# A helical minibinder against a Saccharopolyspora deaminase

A lone phenylalanine is the only aromatic residue in this site on the SCP1.201-like deaminase from Saccharopolyspora. Around it lies a mostly helical surface of alanines, leucines and valines, interspersed with acidic side chains.

The target sequence: MAAVVGSTSGSAPQPVPPRRGTCHAIRRGELQEGDGVSAVGDLDQALAQVVDRITAALGLLTAAQDACDEAGEVLGFALEGTADPVALEVLAAVEPTSDELIHAYQAATCVIELITTYRRGLEVQQAVDKTPRSVAHPSTAGRIPTDAAHDRRWVEQIRKRLPRWEGGQTTGFGYDRDGTEFRITSGREDISESARLTLHNSDRFTPHSDRGAPTMITHVETKYAQMMREAGQTYGVIVLNNAVCNMDTGCGAAVRAILPLGSVLVVWQPGATKPIEINGEARP

The starting binder, 89 residues in three helices: MAKKLSKKEKKELKKKAKEDEKAYLSNAKRIKEAHEKGDPEGLLKFVKNYIQGRALEYVGDDEEQQDVLMDILSPFMKKFDKKIEKLKK

Computed backbone of the complex, before any changes:
Amino acid sequence: MAAVVGSTSGSAPQPVPPRRGTCHAIRRGELQEGDGVSAVGDLDQALAQVVDRITAALGLLTAAQDACDEAGEVLGFALEGTADPVALEVLAAVEPTSDELIHAYQAATCVIELITTYRRGLEVQQAVDKTPRSVAHPSTAGRIPTDAAHDRRWVEQIRKRLPRWEGGQTTGFGYDRDGTEFRITSGREDISESARLTLHNSDRFTPHSDRGAPTMITHVETKYAQMMREAGQTYGVIVLNNAVCNMDTGCGAAVRAILPLGSVLVVWQPGATKPIEINGEARP
Amino acid sequence: MAKKLSKKEKKELKKKAKEDEKAYLSNAKRIKEAHEKGDPEGLLKFVKNYIQGRALEYVGDDEEQQDVLMDILSPFMKKFDKKIEKLKK
């Protein structure tokens, strides 16, 4: 019997909670308009952009590392058994290159962690410097509308917060199982490796190359799909600042192979008046 | 049966795997020939070009990412260049 028999997904994803406390956070920011609050917000955004750029470089470091490993592999095969000291020297030249790229990757990850820790300190400092928000809820950053798939006004507000795409990294806003907003960018990270393993083990995905990670595992929509899968989130929405790649053979195929049957990812592309809905096809 | 790769998709995957194997063996043959001829400069040039070419395939046509990738690789390419110059005697 074929393993693919459509069955409804398990428990529905937790609906996004209703709009609680959103207006007060926005109004408070305007009422407290002093250049000091704006200056800290500007610094935080600049640091977020630095983190985004370093995160994108992680994918490129991985690509360089994979290329070095492949070179070492074919060299080792072709020169197997050699005692020629010059040939052995060539073989040895590649290994330190890969190690240096690993160290660069680790250093970049540490920088991301340091900046992230510093940014959390800015949030705590800002909260301490102001009257305690005894009734405040993080409603603006964490709220997704009940019908985000059709709320064009909400999408336009999110689009205003996204950086303009200028030919490099894609940025998006996604929402976790609790409806909390998070920022996600293209580039290789731990979730990309999880996606690679998921796609490798899938009978529903055909990679373009057997030698390296498919490039779509670094894409925002693919990374978010893997996050949904791992969290058991069956409904997700993401708003991007760049178009998705080919839906038949690229990111769409990857997302369908990652998301379980019954799961849906709604993708808002820049300028679109309607989203793309990607239905999962993965089996448990 | 789960929705598996179509017959067409399976044929394309198998074809691609054969092409990759042919490229791998061809590169190994070129390495062996350079080694047997005592051409360590050719071996290092092969490594350098292979790394650059394969890494660039990862980013495709994205020029900004290509530039960043080449900047990442630049110190290593310089190390290979220095080693090549040493081997020229």
């Amino acid at each position: 019997m074929a393993a693919v028999v459509g069955s409804t997904s398990g428990s529905a994803p937790q609906p996004v909670p209703p709009r609680r406390g959103t207006c007060h956070a926005i109004r408070r920011g305007e009422l407290q308009e002093g250049d000091g609050v704006s200056a800290v917000g500007d610094l935080d955004q600049a640091l977020a952009q630095v983190v985004d750029r370093i995160t994108a470089a992680l994918g490129l470091l991985t690509a360089a590392q994979d290329a070095c490993d492949e070179a070492g592999e074919v060299l080792g095969f072709a020169l197997e058994g050699t005692a020629d000291p010059v040939a052995l020297e060539v073989l040895a030249a590649v290994e330190p290159t890969s190690d240096e790229l690993i160290h660069a990757y680790q250093a970049a990850t540490c920088v991301i962690e340091l900046i992230t820790t510093y940014r959390r300190g800015l949030e705590v400092q800002q909260a301490v410097d102001k009257t305690p928000r005894s009734v405040a809820h993080p409603s603006t950053a964490g709220r997704i509308p009940t019908d985000a798939a059709h709320d064009r006004r909400w999408v336009e507000q999110i689009r205003k917060r996204l950086p303009r795409w200028e030919g490099g990294q894609t940025t998006g806003f996604g929402y976790d199982r609790d409806g909390t907003e998070f920022r996600i960018t293209s580039g290789r990270e731990d979730i990309s490796e999880s996606a690679r393993l998921t796609l490798h083990n899938s009978d529903r995905f055909t990679p373009h190359s057997d030698r390296g990670a498919p490039t779509m595992i670094t894409h925002v929509e693919t990374k978010y799909a893997q996050m949904m899968r791992e969290a058991g989130q069956t409904y997700g929405v993401i708003v991007l600042n760049n178009a998705v790649c080919n839906m038949d053979t690229g990111c769409g195929a990857a997302v369908r192979a990652i998301l379980p049957l019954g799961s849906v990812l709604v993708v808002w592309q820049p300028g679109a008046t309607k989203p793309i809905e990607i239905n999962g096809e993965a089996r448990p | 049966m789960a929705k598996k790769l179509s017959k067409k998709e399976k044929k394309e995957l198998k074809k691609k795997a054969k092409e990759d194997e042919k490229a791998y063996l061809s590169n190994a043959k070129r390495i062996k020939e350079a080694h047997e001829k005592g051409d360590p400069e050719g071996l290092l040039k092969f490594v350098k070009n292979y790394i650059q070419g394969r890494a660039l395939e990862y980013v495709g046509d994205d020029e900004e990412q290509q530039d960043v990738l080449m900047d990442i690789l630049s110190p290593f390419m310089k190390k290979f260049d220095k080693k090549i110059e040493k081997l020229k005697k």

All structures and binding effects here are computed, not measured. Each round mutates the incumbent, the best binder so far, and is judged against it.

## The glutamates of the target helices

We begin with Asp20→Trp + Phe76→Arg + Lys83→Tyr, and predicted affinity decreases. On binder helix 3, Arg76 still reaches the target's Thr97 and Leu101, and forms a salt bridge with Glu100 where the phenylalanine simply lay against it. Tyr83 stays on target Ala93 but gives up the lysine's salt bridge to Glu89, while position 20 remains outside the interface. The binder shifts, and the new ion pair may be poor compensation for a hydrophobic ring and the old pair.

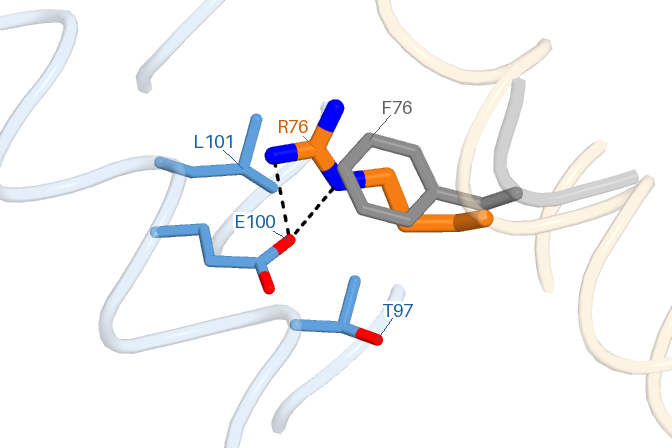
Phe76→Arg beside target Thr97, Glu100 and Leu101, with the old side chain gray, the new one orange and target residues blue. Only one of the repeated predictions is pictured each time, with dashes for its possible hydrogen bonds; the discussion ignores those that don't recur across predictions.

Tyr50→Ala + Arg54→Lys is predicted to bind more weakly. Tyr50, on binder helix 2, covers the target's Glu70 and Ala71, and alanine reaches neither. Lys54 preserves the arginine's salt bridge to Glu70 in a shifted pose, so the missing ring is the likelier cause.

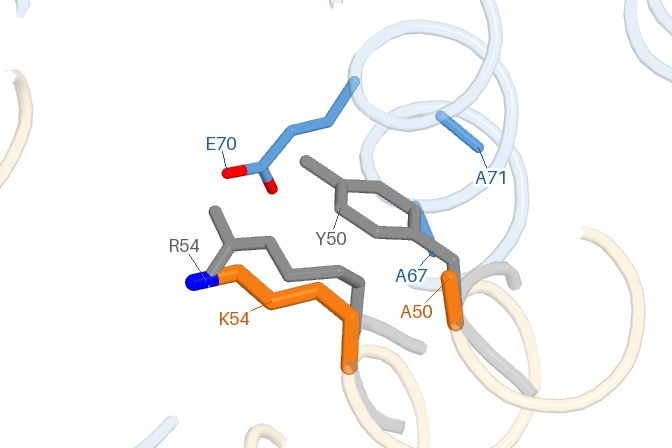
Tyr50→Ala and Arg54→Lys with target Ala67, Glu70 and Ala71.

With Tyr50→Trp + Gln65→Phe + Leu73→Trp, computed binding goes down sharply. The binder can no longer be placed reliably, leaving no new contacts to read. In the incumbent, Gln65 meets target Leu60 and Leu73 just grazes target Ala64. All three replacements are bulkier, so crowding between the helices is plausible.

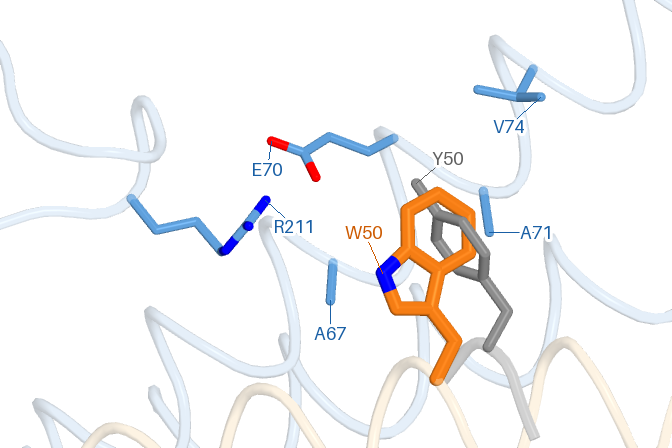
Tyr50→Trp with target Ala67, Glu70, Ala71, Val74 and Arg211.

## Helix 1 and the target loop

Ala2→Ile + Ile31→Gly + Asp62→Thr is predicted to be severely damaging, and no trustworthy arrangement emerges. Binder positions 2 and 62 are loop residues without lasting target contacts, whereas Ile31 on helix 1 nestles among the target's Val74, Leu75, Ala78 and Leu79. Glycine removes that hydrophobic side chain and tends to loosen helices, making it the main suspect.

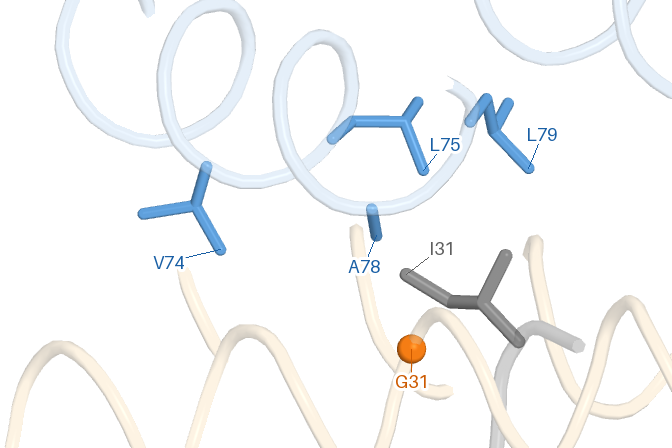
Ile31→Gly with target Val74, Leu75, Ala78 and Leu79.

His35→Met + Arg54→Lys + Phe76→Val is predicted to destabilize the complex. Met35 keeps the target's Leu79 and finds Val86 and Ala87, but loses the histidine's hydrogen bond to Thr82 in the target loop. Lys54 again holds its salt bridge, while Val76 falls short of target Glu100. The binder moves, pairing its Lys10 with target Asp203, which apparently does not offset the losses.

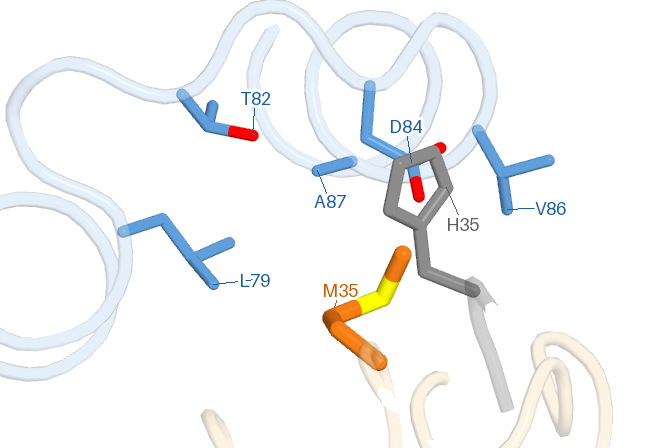
His35→Met with target Leu79, Thr82, Asp84, Val86 and Ala87.

## The phenylalanines of helix 3

Computed binding goes down with Met1→Phe + Phe80→Asp. The binder's first residue has no stable partner in either form. Phe80 rests on target Ala93, which aspartate hardly reaches, and in the altered pose the binder's Phe76 slides off the target's Glu100 and Leu101 toward Ala93. A short, charged side chain probably suits this nonpolar spot poorly.

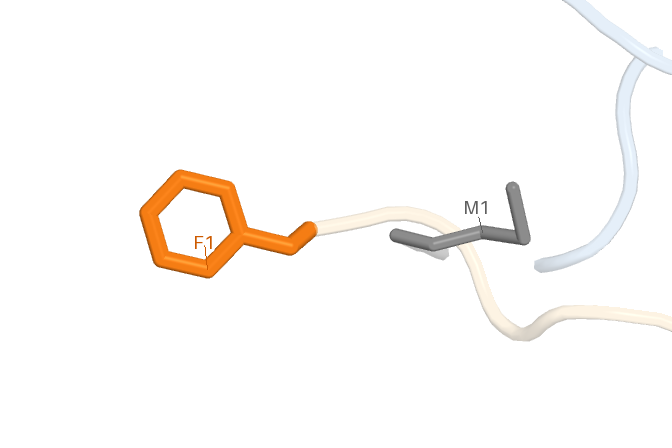
Met1→Phe, with no target residue near enough to draw.

For Tyr24→Gly + Tyr50→Ala + Phe76→Val, predicted affinity decreases steeply. Each binder helix loses a ring, and the pose changes. Position 24 lets go of the target's Val74 and Phe77, position 50 leaves Glu70 and Ala71, and Val76 retains only Thr97. The losses likely add up, though their shares cannot be separated.

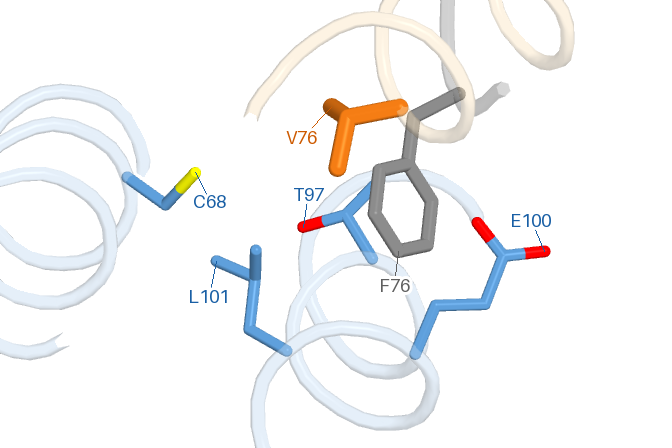
Phe76→Val with target Cys68, Thr97, Glu100 and Leu101.

## Along helix 2

Ala28→Ile + Tyr58→Lys is predicted to bind more tightly and becomes the incumbent. Tyr58 lies over the target's Gly59, Leu60 and Ala63; lysine instead runs along Ala63 and Asp66 and forms a salt bridge with Glu70, a sensible match for this acidic stretch. Ile28 offers the target's Phe77 and Ala78 more hydrocarbon than alanine does. As the binder resettles, its Val59 picks up target Leu60, and its Tyr24 and Leu25 leave Phe77. Either mutation could account for the gain.

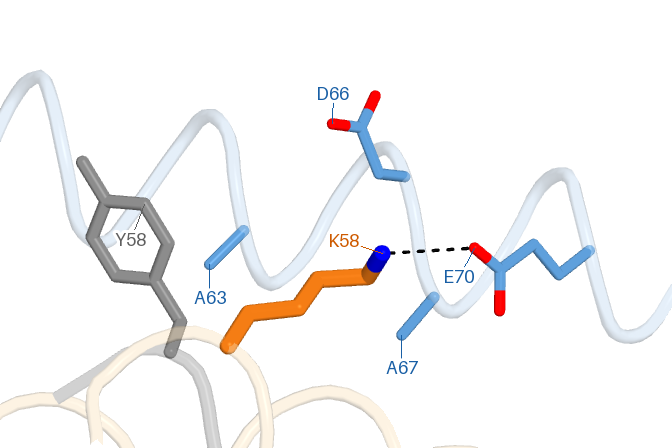
Tyr58→Lys with target Ala63, Asp66, Ala67 and Glu70.

Leu43→Ile + Ala55→Lys + Leu73→Asn is predicted to destabilize the complex greatly, with no dependable pose to inspect. In the incumbent, Ala55 sits just off the target's Ala63, Ala64 and Ala67, where a lysine may have no room. But Leu43 touches target Val90 and Leu73 touches target Ala64, so branching at one and polarity at the other could also contribute.

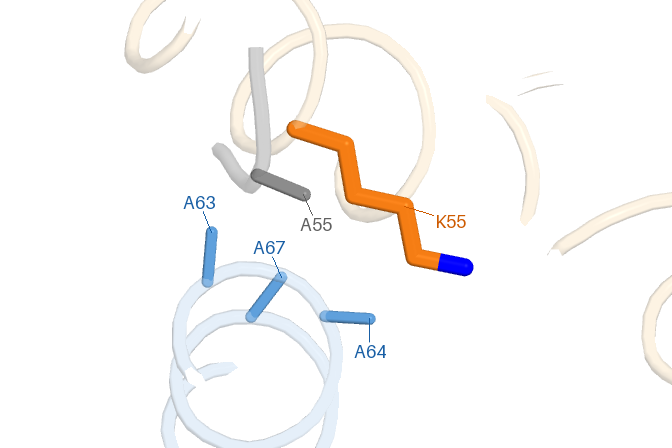
Ala55→Lys with target Ala63, Ala64 and Ala67.

With Pro40→Ala + Val47→Pro + Val68→Glu, computed binding goes up, and all three are carried forward. Ala40 keeps target Val86, and Glu68 keeps target Leu60. Pro47 adds the target's Val90 to the valine's Leu75 and Val94. Nearby, binder Phe46 now engages target Val74 and Leu75, and binder His35 hydrogen-bonds to target Asp84. Proline usually strains a helix, but here it may allow a useful local adjustment, although no variant tests it alone.

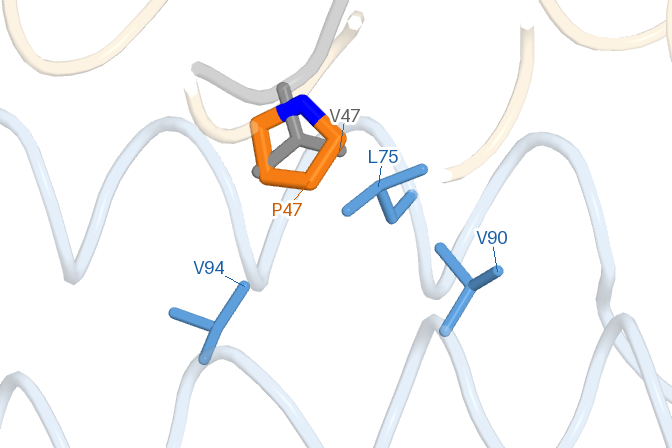
Val47→Pro with target Leu75, Val90 and Val94.

Tyr50→Ala + Ile51→Leu + Phe80→Met is predicted to bind far more weakly. In this incumbent Tyr50 also hydrogen-bonds to target Glu70, and alanine forfeits both bond and packing. Leu51 holds the target's Ala67 and Cys68 but not Ala71, which both positions have now abandoned. Met80 stays on target Ala93, yet binder Phe76 loses Glu100 and Leu101. Uncovering the middle of the site probably explains much of the drop.

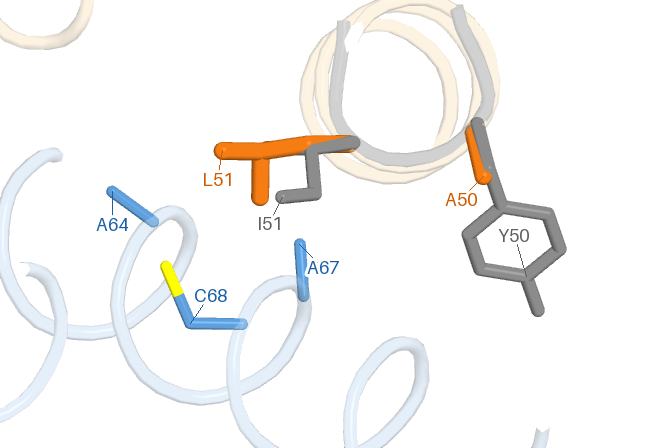
Ile51→Leu and Tyr50→Ala with target Ala64, Ala67 and Cys68.

## The flanks of the interface

Tyr24→Phe + Leu44→Met + Tyr50→Leu is predicted to be tolerated, with binding about unchanged, and the incumbent stays. Phe24 spreads from the target's Val74 to Glu73 and Phe77, and Met44 adds target Glu89 to Val90. Leu50 loses target Glu70 but, unlike alanine, still covers Ala71. Gains and losses may simply cancel.

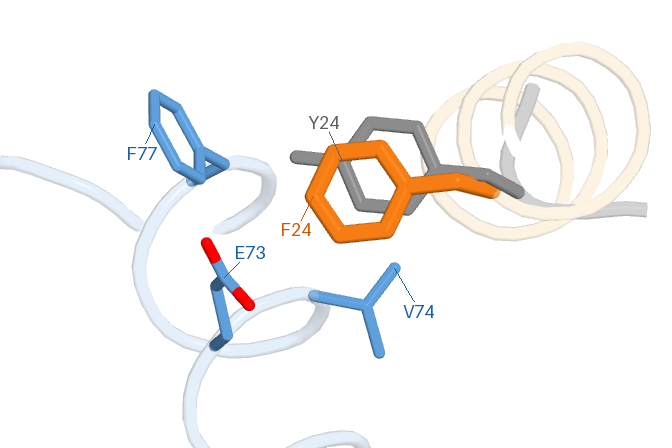
Tyr24→Phe with target Glu73, Val74 and Phe77.

Predicted affinity decreases with Glu68→Asp + Leu69→Ala + Phe80→Leu, all on binder helix 3. Asp68 trades the target's Leu60 for a salt bridge with Arg53, while Ala69 and Leu80 meet their old target partners, Leu60 and Ala93, with smaller side chains. Binder Pro47 and Ile51 also lose target Leu75 and Ala71, respectively. Thinner hydrophobic packing seems to outweigh the added ion pair.

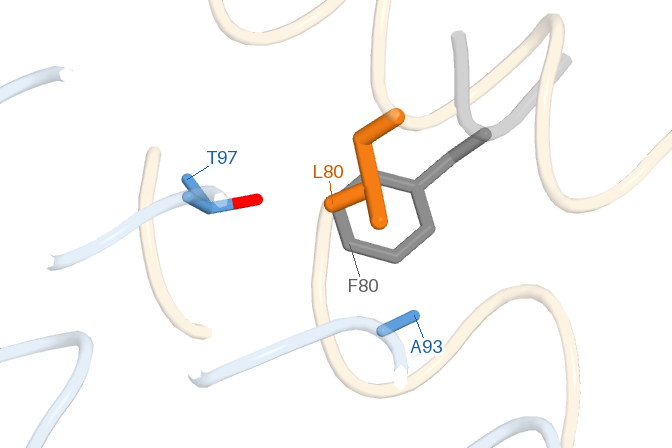
Phe80→Leu with target Ala93 and Thr97.

## From the target loop to Val90

Ala34→Leu + His35→Met + Tyr50→Ile is predicted to be strongly damaging. Binder position 34 engages the target neither before nor after. Met35 and Ile50 retain nonpolar contacts but cannot supply the hydrogen bonds to target Asp84 and Glu70, and binder Phe46 leaves target Val74 and Leu75. Since the Leu50 variant tolerates similar losses at positions 46 and 50, suspicion falls on Met35, though isoleucine's branching or the lack of compensating mutations may matter too.

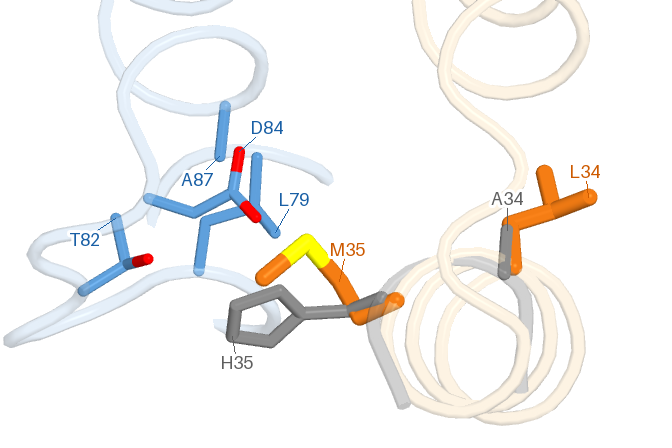
His35→Met and Ala34→Leu with target Leu79, Thr82, Asp84 and Ala87.

Leu44→Met + Ala55→Ser + Leu87→Ala is predicted to stabilize the complex and is kept. Met44 again spans the target's Glu89 and Val90. Ser55, like alanine, only skims the target's Ala63, Ala64 and Ala67, while its binder neighbors Arg54 and Lys58 settle onto Ala67. Binder position 87 stays clear of the target. These modest contact changes do not reveal which mutation is responsible.

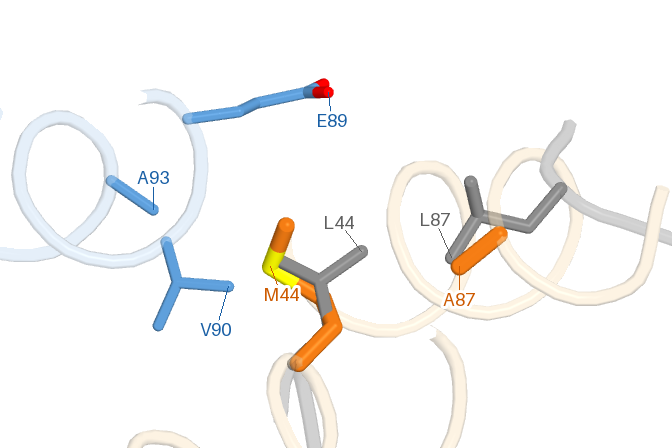
Leu44→Met and Leu87→Ala with target Glu89, Val90 and Ala93.

## The whole interface

The best design carries Ala28→Ile + Pro40→Ala + Leu44→Met + Val47→Pro + Ala55→Ser + Tyr58→Lys + Val68→Glu + Leu87→Ala. It is predicted to bind far more tightly than the starting binder, through a confidently modelled interface.

Its sequence: MAKKLSKKEKKELKKKAKEDEKAYLSNIKRIKEAHEKGDAEGLMKFPKNYIQGRSLEKVGDDEEQQDELMDILSPFMKKFDKKIEKAKK

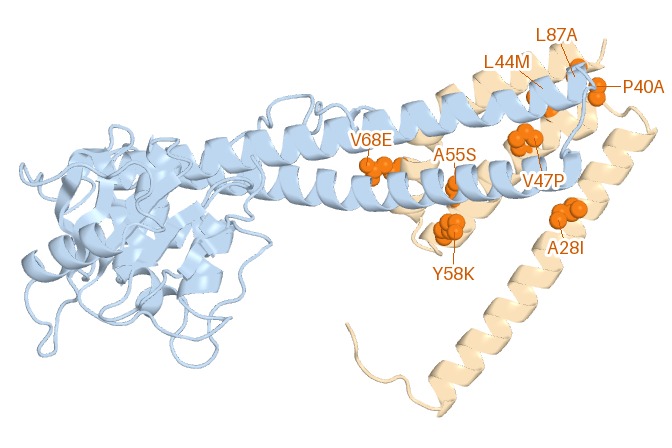
The final complex, with the target pale blue, the binder pale orange and side chains that differ from the start as orange spheres.

The predictions favor a continuous hydrophobic face with well-placed polar groups, although every round combines mutations, so individual preferences remain inferences. On binder helix 1, that means aliphatic side chains at 28 and 31 over the target's Val74 to Leu79, and a histidine at 35 to hydrogen-bond with the target loop.

On helix 2, they favor Met44, Phe46 and Pro47 around target Leu75 and Val90, and Tyr50 and Ile51 over target Ala71, with leucine at 50 tolerated in one combination. Position 55 fares best small, and Arg54 and Lys58 supply positive charge for target Glu70. On helix 3, they favor nonpolar cover for target Leu60 from positions 69 and 72, and phenylalanines at 76 and 80 along the target's Ala93 to Leu101.

They disfavor cutting binder positions 31 or 50 down to glycine or alanine, adding bulk where the helices approach closely, and giving up hydrophobic packing for a charge at 76 or 80.